The target was a putative pre-16S rRNA nuclease from Candidatus Falkowbacteria, possibly a single domain of it.

Target sequence: MNYLGIDWGQSKIGFALGTSEMKISSPILILSYKNLSELAKSIQKLIDDEKIDELIIGQPKTLAGEENLHKNFEEFLNWIKQFGKLVHLEDERMSTKYAESMKKEFKGYKKVGDDDIAAAAILQSYFERL

Starting nanobody, numbered sequentially along the chain: QVQLVESGGGLVQAGGSLRLSCAASGATISDYGMTWFRQAPGKEREFVAAVNADGSSTTYLPSVKGRFTISRDNAKNTVYLQMSSLKPEDTAVYYCGGSLADIIRSERYAQYWGQGTQVTVSS

Computed backbone of the complex, before any changes:
Amino acid sequence: MNYLGIDWGQSKIGFALGTSEMKISSPILILSYKNLSELAKSIQKLIDDEKIDELIIGQPKTLAGEENLHKNFEEFLNWIKQFGKLVHLEDERMSTKYAESMKKEFKGYKKVGDDDIAAAAILQSYFERL
Amino acid sequence: QVQLVESGGGLVQAGGSLRLSCAASGATISDYGMTWFRQAPGKEREFVAAVNADGSSTTYLPSVKGRFTISRDNAKNTVYLQMSSLKPEDTAVYYCGGSLADIIRSERYAQYWGQGTQVTVSS
Repeated sequence: MNYLGIDWGQSKIGFALGTSEMKISSPILILSYKNLSELAKSIQKLIDDEKIDELIIGQPKTLAGEENLHKNFEEFLNWIKQFGKLVHLEDERMSTKYAESMKKEFKGYKKVGDDDIAAAAILQSYFERL
Repeated sequence: QVQLVESGGGLVQAGGSLRLSCAASGATISDYGMTWFRQAPGKEREFVAAVNADGSSTTYLPSVKGRFTISRDNAKNTVYLQMSSLKPEDTAVYYCGGSLADIIRSERYAQYWGQGTQVTVSS
């Protein structure tokens, strides 16, 4: 089975790819957007080209004062269903070892390309629980 | 139809510098994330550096970070790779790719490619 790992953000979405046979995730790309409708063609093409069976989406942390983040994430979840793939949510708080290994390759808080690396950590955490 | 032409490669001594250019025609690069890849003899093509369409985000292969700088000049429809502190292991053919994605890490997601320019770093 072919899996697409997804790290949702309010202005960028990171993507990773992996298979149930190999159980190894790889970061592949990042898309920027102002509204989700901009991404529909790109996401549909990615799903079709990579023959994606399931989506593994990281569930962002919910902290006090971040109620808008939760609402916007729920909107994204409802929107992504249009692509007709089974969605599995992965708790980002549980993917510490892989994410920390990848983060050591980049400087502290000024990181470039983190969104697709985060997607790879999300997908790798899912594979480790299978 | 978009065409990409790389230039600026050549022979340089270790520790030296080169500036690669990727000139686009047939479309404006302002619509594309732009990426440099390289391929050493007998190796697979590897990601080097990327810049998103508006230039606000860049990412680098860890082994070149701090030595290489990607930049874009949308008025000249050109992307650059400034390479400094060059090492023999940087010897490769360097390719420029264009993608509608903000950042790509694999050549398979580029929509357009150039022919490549050779960089040879002697010790």

All structures and effects on binding described here were computed by a prediction model, not measured in a laboratory.

## Trial 1: position 102

The first edit put lysine in place of Asp102 in the nanobody's CDR3 loop. The aspartate lay against target Ile30, Leu31 and Ser32, hydrogen-bonding to Ser32 and, backbone to backbone, to Ile30. The modelled interface deteriorated sharply, and the starting design remained the template. No reliable pose emerged, perhaps because lysine cannot accept a hydrogen bond and would bring positive charge near target Lys12.

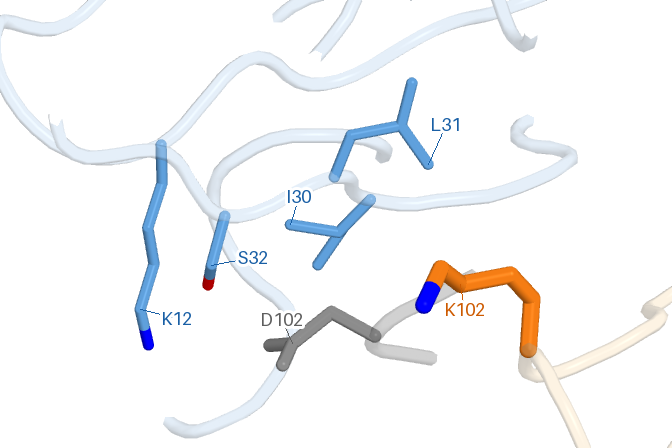
Lysine (orange) in place of Asp102 (gray), overlaid on the earlier pose, with target Lys12 and Ile30 to Ser32 (blue). In every panel, a dashed line is a polar contact in that particular model; the text goes by what most predictions agree on, which may be fewer bonds.

## Trial 2: position 104

Threonine was tried in place of CDR3 Ile104, which only grazed target Ile28 and Leu29. This was predicted to be severely damaging, and the template was kept. The nanobody could not be placed with confidence. Such light contacts do not explain the loss, although the larger, nonpolar isoleucine may have supported the loop's shape.

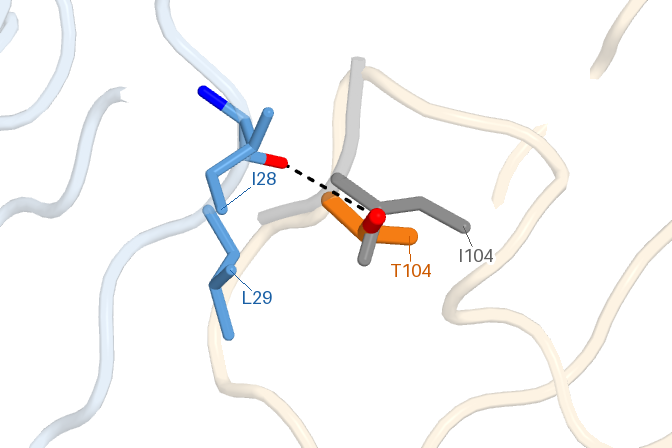
Threonine in place of Ile104, with target Ile28 and Leu29.

## Trial 3: position 105

Histidine was introduced in place of CDR3 Arg105. The arginine packed against target Pro27, Ile28, Asp116 and Ile117, formed a salt bridge with Asp116, and paired its backbone with that of Ile28. The edit was predicted to weaken binding greatly and was discarded. The binding mode became uncertain, probably because histidine, shorter and mostly uncharged, could not sustain the salt bridge.

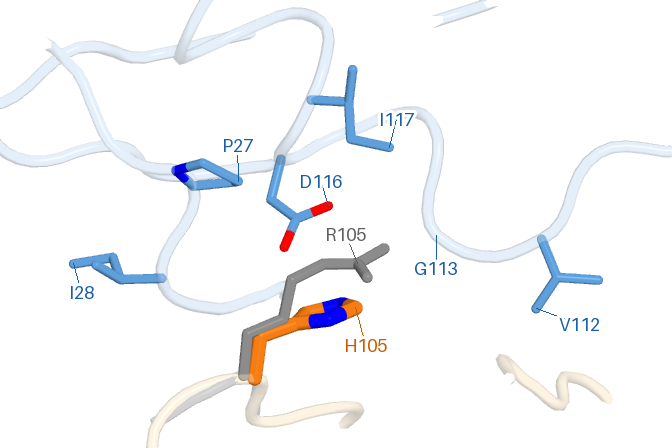
Histidine in place of Arg105, overlaid on the earlier pose, with target Pro27, Ile28, Asp116 and Ile117.

## Trial 4: position 105

Isoleucine in place of Arg105 altered the same link to target Asp116 and the surface around Pro27, Ile28 and Ile117. The modelled interface deteriorated heavily, so arginine stayed. With no dependable pose, the likely reading was that a nonpolar side chain could not replace arginine's reach and charge, even beside nonpolar target residues.

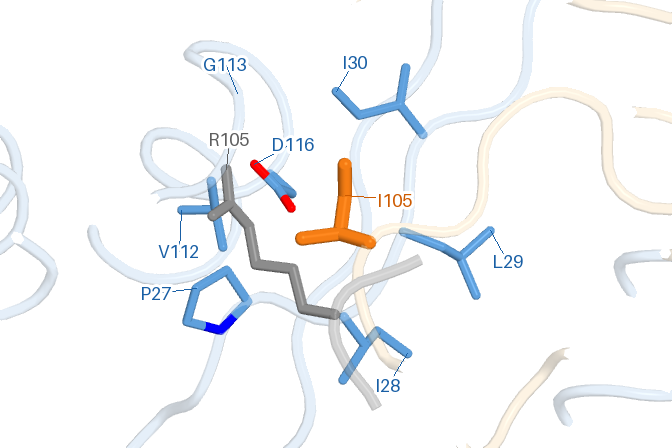
Isoleucine in place of Arg105, with target Pro27, Ile28 and Asp116.

## Trial 5: position 108

This trial placed alanine in place of CDR3 Arg108, whose contact was a salt bridge to Glu50 on a target helix. Binding was predicted to weaken markedly, and the template stood. No convincing complex was obtained. Alanine cannot pair with a glutamate, which suggested that this salt bridge helped to anchor the loop.

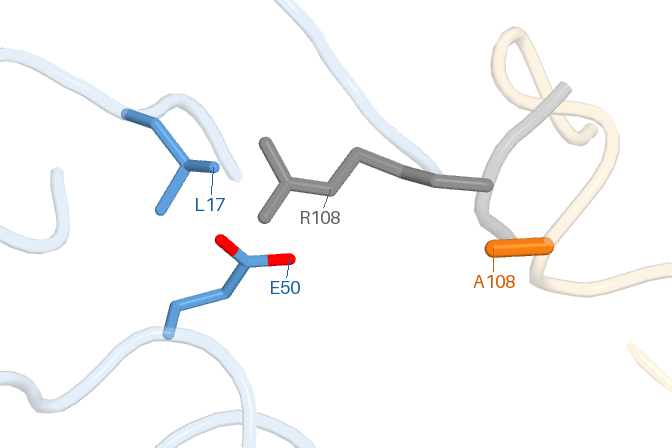
Alanine in place of Arg108, with target Leu17 and Glu50.

## Trial 6: position 102

Asparagine in place of Asp102 exchanged a carboxylate for a similarly sized amide beside target Ile30, Leu31 and Ser32. The edit was predicted to be highly damaging and was dropped. The pose was unresolved. The amide may have been a weaker partner for Ser32 while offering no extra packing in return.

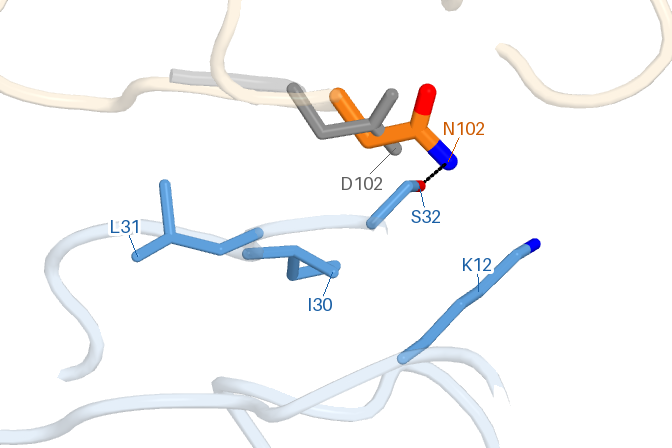
Asparagine in place of Asp102, with target Lys12 and Ile30 to Ser32.

## Trial 7: position 102

Tyrosine was tested in place of Asp102, the residue that hydrogen-bonded to target Ser32 and rested on Ile30 and Leu31. The modelled interface improved, and this variant became the template.

Tyr102 gave up the hydrogen bond to Ser32 but kept the backbone bond to Ile30 and the packing along Ile30 to Ser32, and it also reached target Lys12. Nearby, nanobody Ser106 gained packing and a backbone hydrogen bond with target Ile28. The broad ring probably covered more of this surface and helped seat the loop along the target strand.

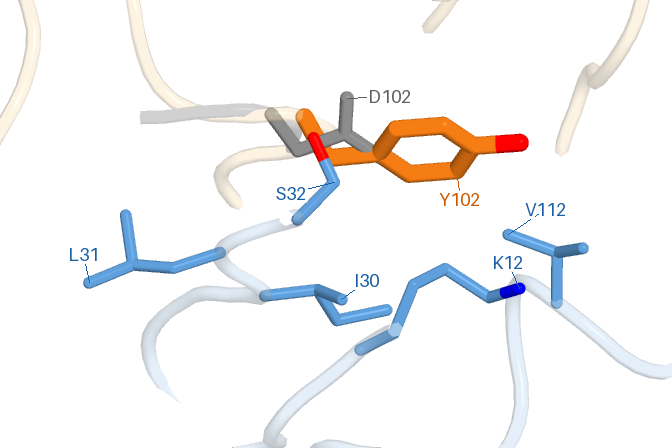
Tyrosine in place of Asp102, with target Lys12, Ile30 to Ser32 and Val112.

## Trial 8: position 102

Leucine was then put in place of Tyr102, which spanned target Lys12 and Ile30 to Ser32. A large weakening of binding was predicted, and tyrosine was retained. The model found no trustworthy arrangement. Hydrophobicity alone seemed insufficient, since leucine lacks tyrosine's flat face, length and polar tip.

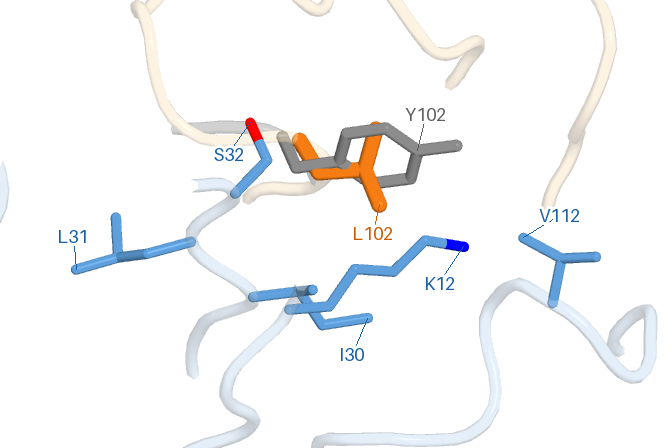
Leucine in place of Tyr102, with target Lys12, Ile30 to Ser32 and Val112.

## Trial 9: position 105

The edit was tyrosine in place of Arg105. In the current template, the arginine kept its earlier contacts, including the salt bridge to target Asp116, and also hydrogen-bonded to the backbone of target Gly113. The modelled interface deteriorated severely, leaving the template unchanged. Docking was again uncertain. Together with histidine and isoleucine, this pointed to a need for a long, positively charged side chain.

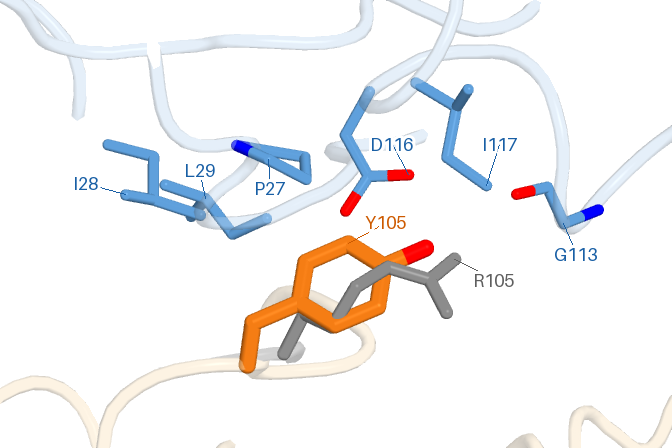
Tyrosine in place of Arg105, overlaid on the earlier pose, with target Pro27, Ile28, Gly113, Asp116 and Ile117.

## Trial 10: position 109

Arginine was introduced in place of CDR3 Tyr109, which packed against target Ile28, Leu29 and Leu46 and hydrogen-bonded to Glu50. This was predicted to be very damaging and was not adopted. No pose was well supported. Although arginine could in principle pair with Glu50, its flexible, charged side chain probably suited the nonpolar patch poorly.

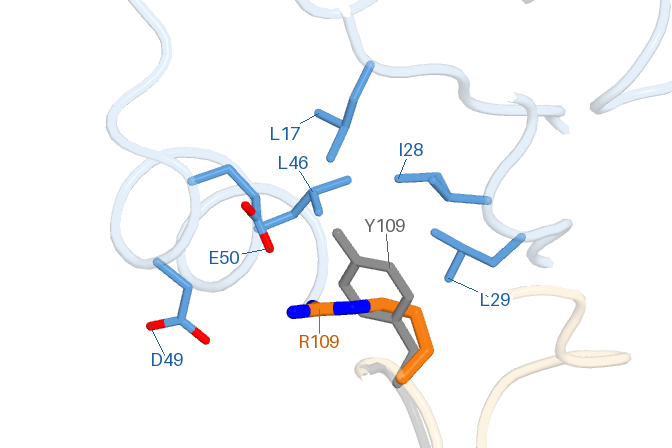
Arginine in place of Tyr109, overlaid on the earlier pose, with target Ile28, Leu29, Leu46 and Glu50.

## Trial 11: position 109

Lysine in place of Tyr109 changed the same contact with target Ile28, Leu29, Leu46 and Glu50. It was predicted to weaken binding substantially, and the template was kept. Lys109 formed a salt bridge with Glu50 and packed against Leu29, Leu46 and Glu50, but no longer against Ile28. The new charge pair apparently did not compensate for the ring's packing.

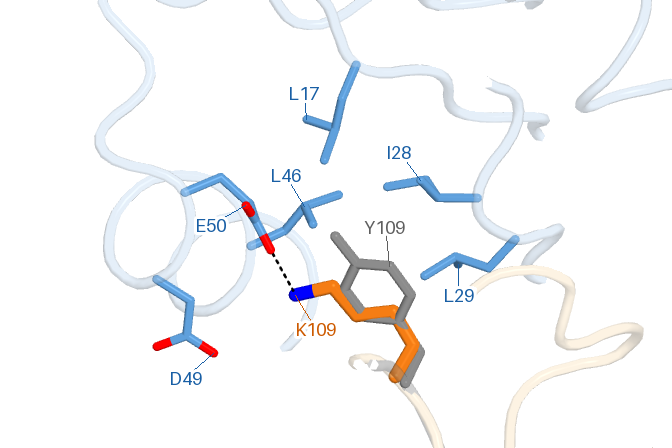
Lysine in place of Tyr109, with target Ile28, Leu29, Leu46 and Glu50.

## Trial 12: position 109

Leucine was tried in place of Tyr109, between the target's nonpolar patch and Glu50. The modelled interface deteriorated greatly, so tyrosine remained. The complex was poorly defined. Leucine matches the patch chemically but is shorter and cannot hydrogen-bond to Glu50, suggesting that the site favored both ring and hydroxyl.

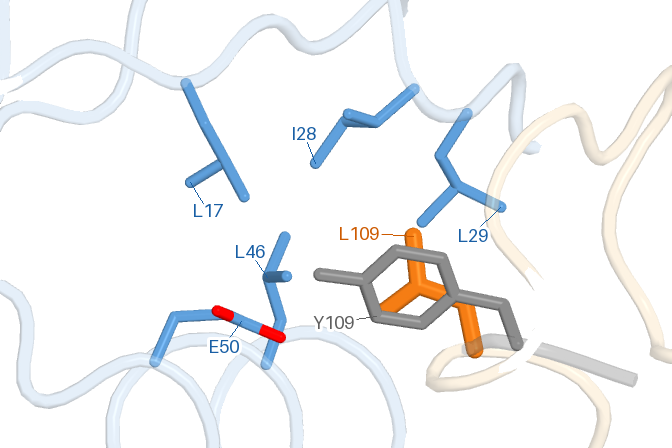
Leucine in place of Tyr109, with target Ile28, Leu29, Leu46 and Glu50.

## Trial 13: position 100

Aspartate was put in place of CDR3 Leu100, which had no persistent contact with the target. The edit was predicted to be advantageous and joined Tyr102 in the template. Asp100 made no lasting target contact either, so the contacts did not explain the gain. An indirect effect on loop conformation was one possibility.

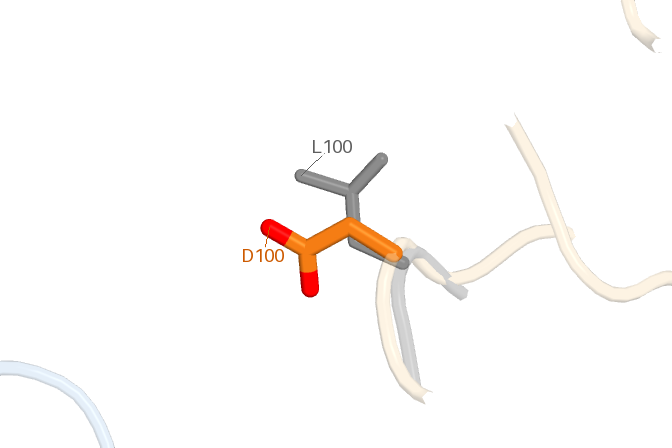
Aspartate in place of Leu100, with no target residue near enough to be drawn.

## Trial 14: position 101

This trial used asparagine in place of CDR3 Ala101, which lightly brushed target Leu29, Ile30 and Leu31. Binding was predicted to weaken sharply, and the edit was rejected. The nanobody had no clear placement. A larger, polar side chain may have been difficult to accommodate against this nonpolar stretch.

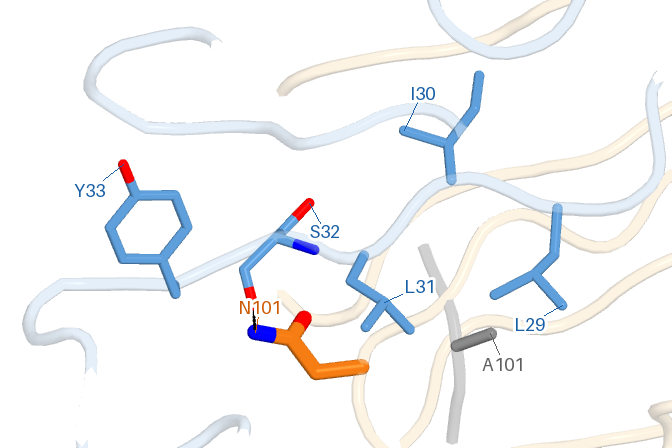
Asparagine in place of Ala101, with target Leu29 to Tyr33.

## Trial 15: position 106

Tyrosine was introduced in place of CDR3 Ser106, which packed against target Ile28 and shared a backbone hydrogen bond with it. The edit was predicted to be tolerated, with little net change, and was not carried forward. Tyr106 still packed against Ile28, but the backbone bond was lost, as was a contact between nanobody framework Pro62 and target Glu105. Packing by the larger ring may have offset these losses.

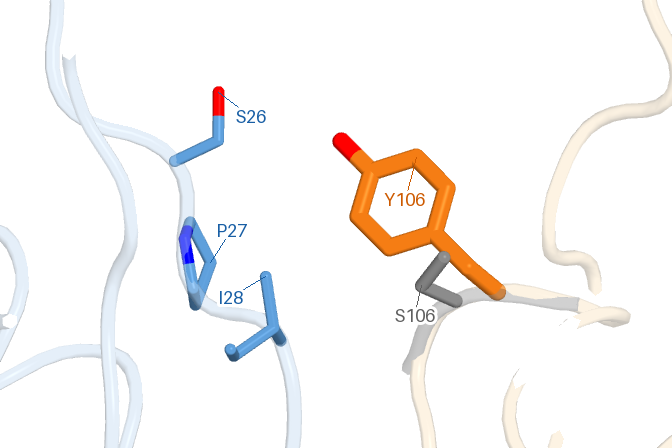
Tyrosine in place of Ser106, with target Ser26, Pro27 and Ile28.

## Trial 16: position 102

Valine was tested in place of Tyr102, whose contacts extended from target Ile30, Leu31 and Ser32 to Lys12. The modelled interface deteriorated drastically, and tyrosine stayed. No credible pose was found. Like leucine, valine probably supplied neither tyrosine's coverage nor the hydrogen bond of the original aspartate.

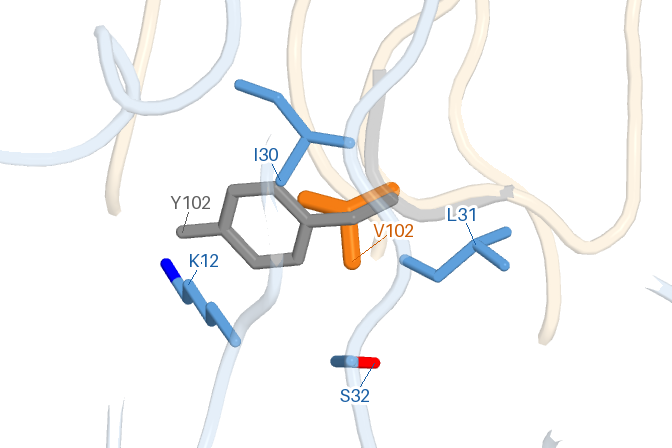
Valine in place of Tyr102, with target Lys12 and Ile30 to Ser32.

## Trial 17: position 101

Serine in place of Ala101 added a hydroxyl to a residue in glancing contact with target Leu29, Ile30 and Leu31. This was predicted to be strongly damaging, and alanine was kept. The binding mode could not be established. Since serine is barely larger than alanine, polarity may have mattered here and for asparagine, though the faint contacts left the cause uncertain.

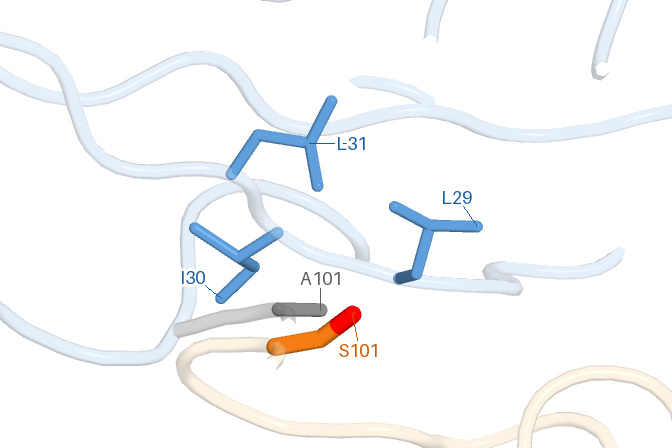
Serine in place of Ala101, with target Leu29, Ile30 and Leu31.

## Final design and target preferences

The best design came from trial 13 and carried tyrosine in place of Asp102 and aspartate in place of Leu100. Its modelled interface was confident and greatly improved over the start.

Final sequence: QVQLVESGGGLVQAGGSLRLSCAASGATISDYGMTWFRQAPGKEREFVAAVNADGSSTTYLPSVKGRFTISRDNAKNTVYLQMSSLKPEDTAVYYCGGSDAYIIRSERYAQYWGQGTQVTVSS

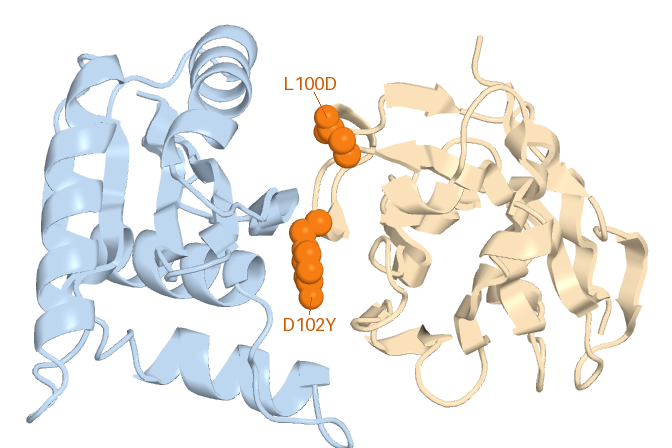
The final complex, with the target in pale blue, the nanobody in pale orange and the changed side chains as orange spheres.

The predictions favored a CDR3 running along the target strand, with backbone hydrogen bonds from Tyr102 and Ile103 to target Ile30, and from Arg105 and Ser106 to target Ile28. Outside this loop, CDR2 Thr59 hydrogen-bonded to target Asp114 and framework Pro62 packed against target Glu105, though neither nanobody position was varied.

Among side chains, the predictions favored arginine at 105, forming salt bridges with target Asp114 and Asp116, and at 108, pairing with target Glu50. Tyrosine was preferred at 102, covering target Lys12 and Ile30 to Ser32, and at 109, joining the target's Ile28, Leu29 and Leu46 patch to Glu50. Aspartate was favored at 100 despite lying off the interface, and 106 accepted serine or tyrosine. The predictions argued against removing either arginine's charge, exchanging either interface tyrosine for an aliphatic or basic residue, using asparagine at 102, or putting polar side chains in place of Ala101 or Ile104.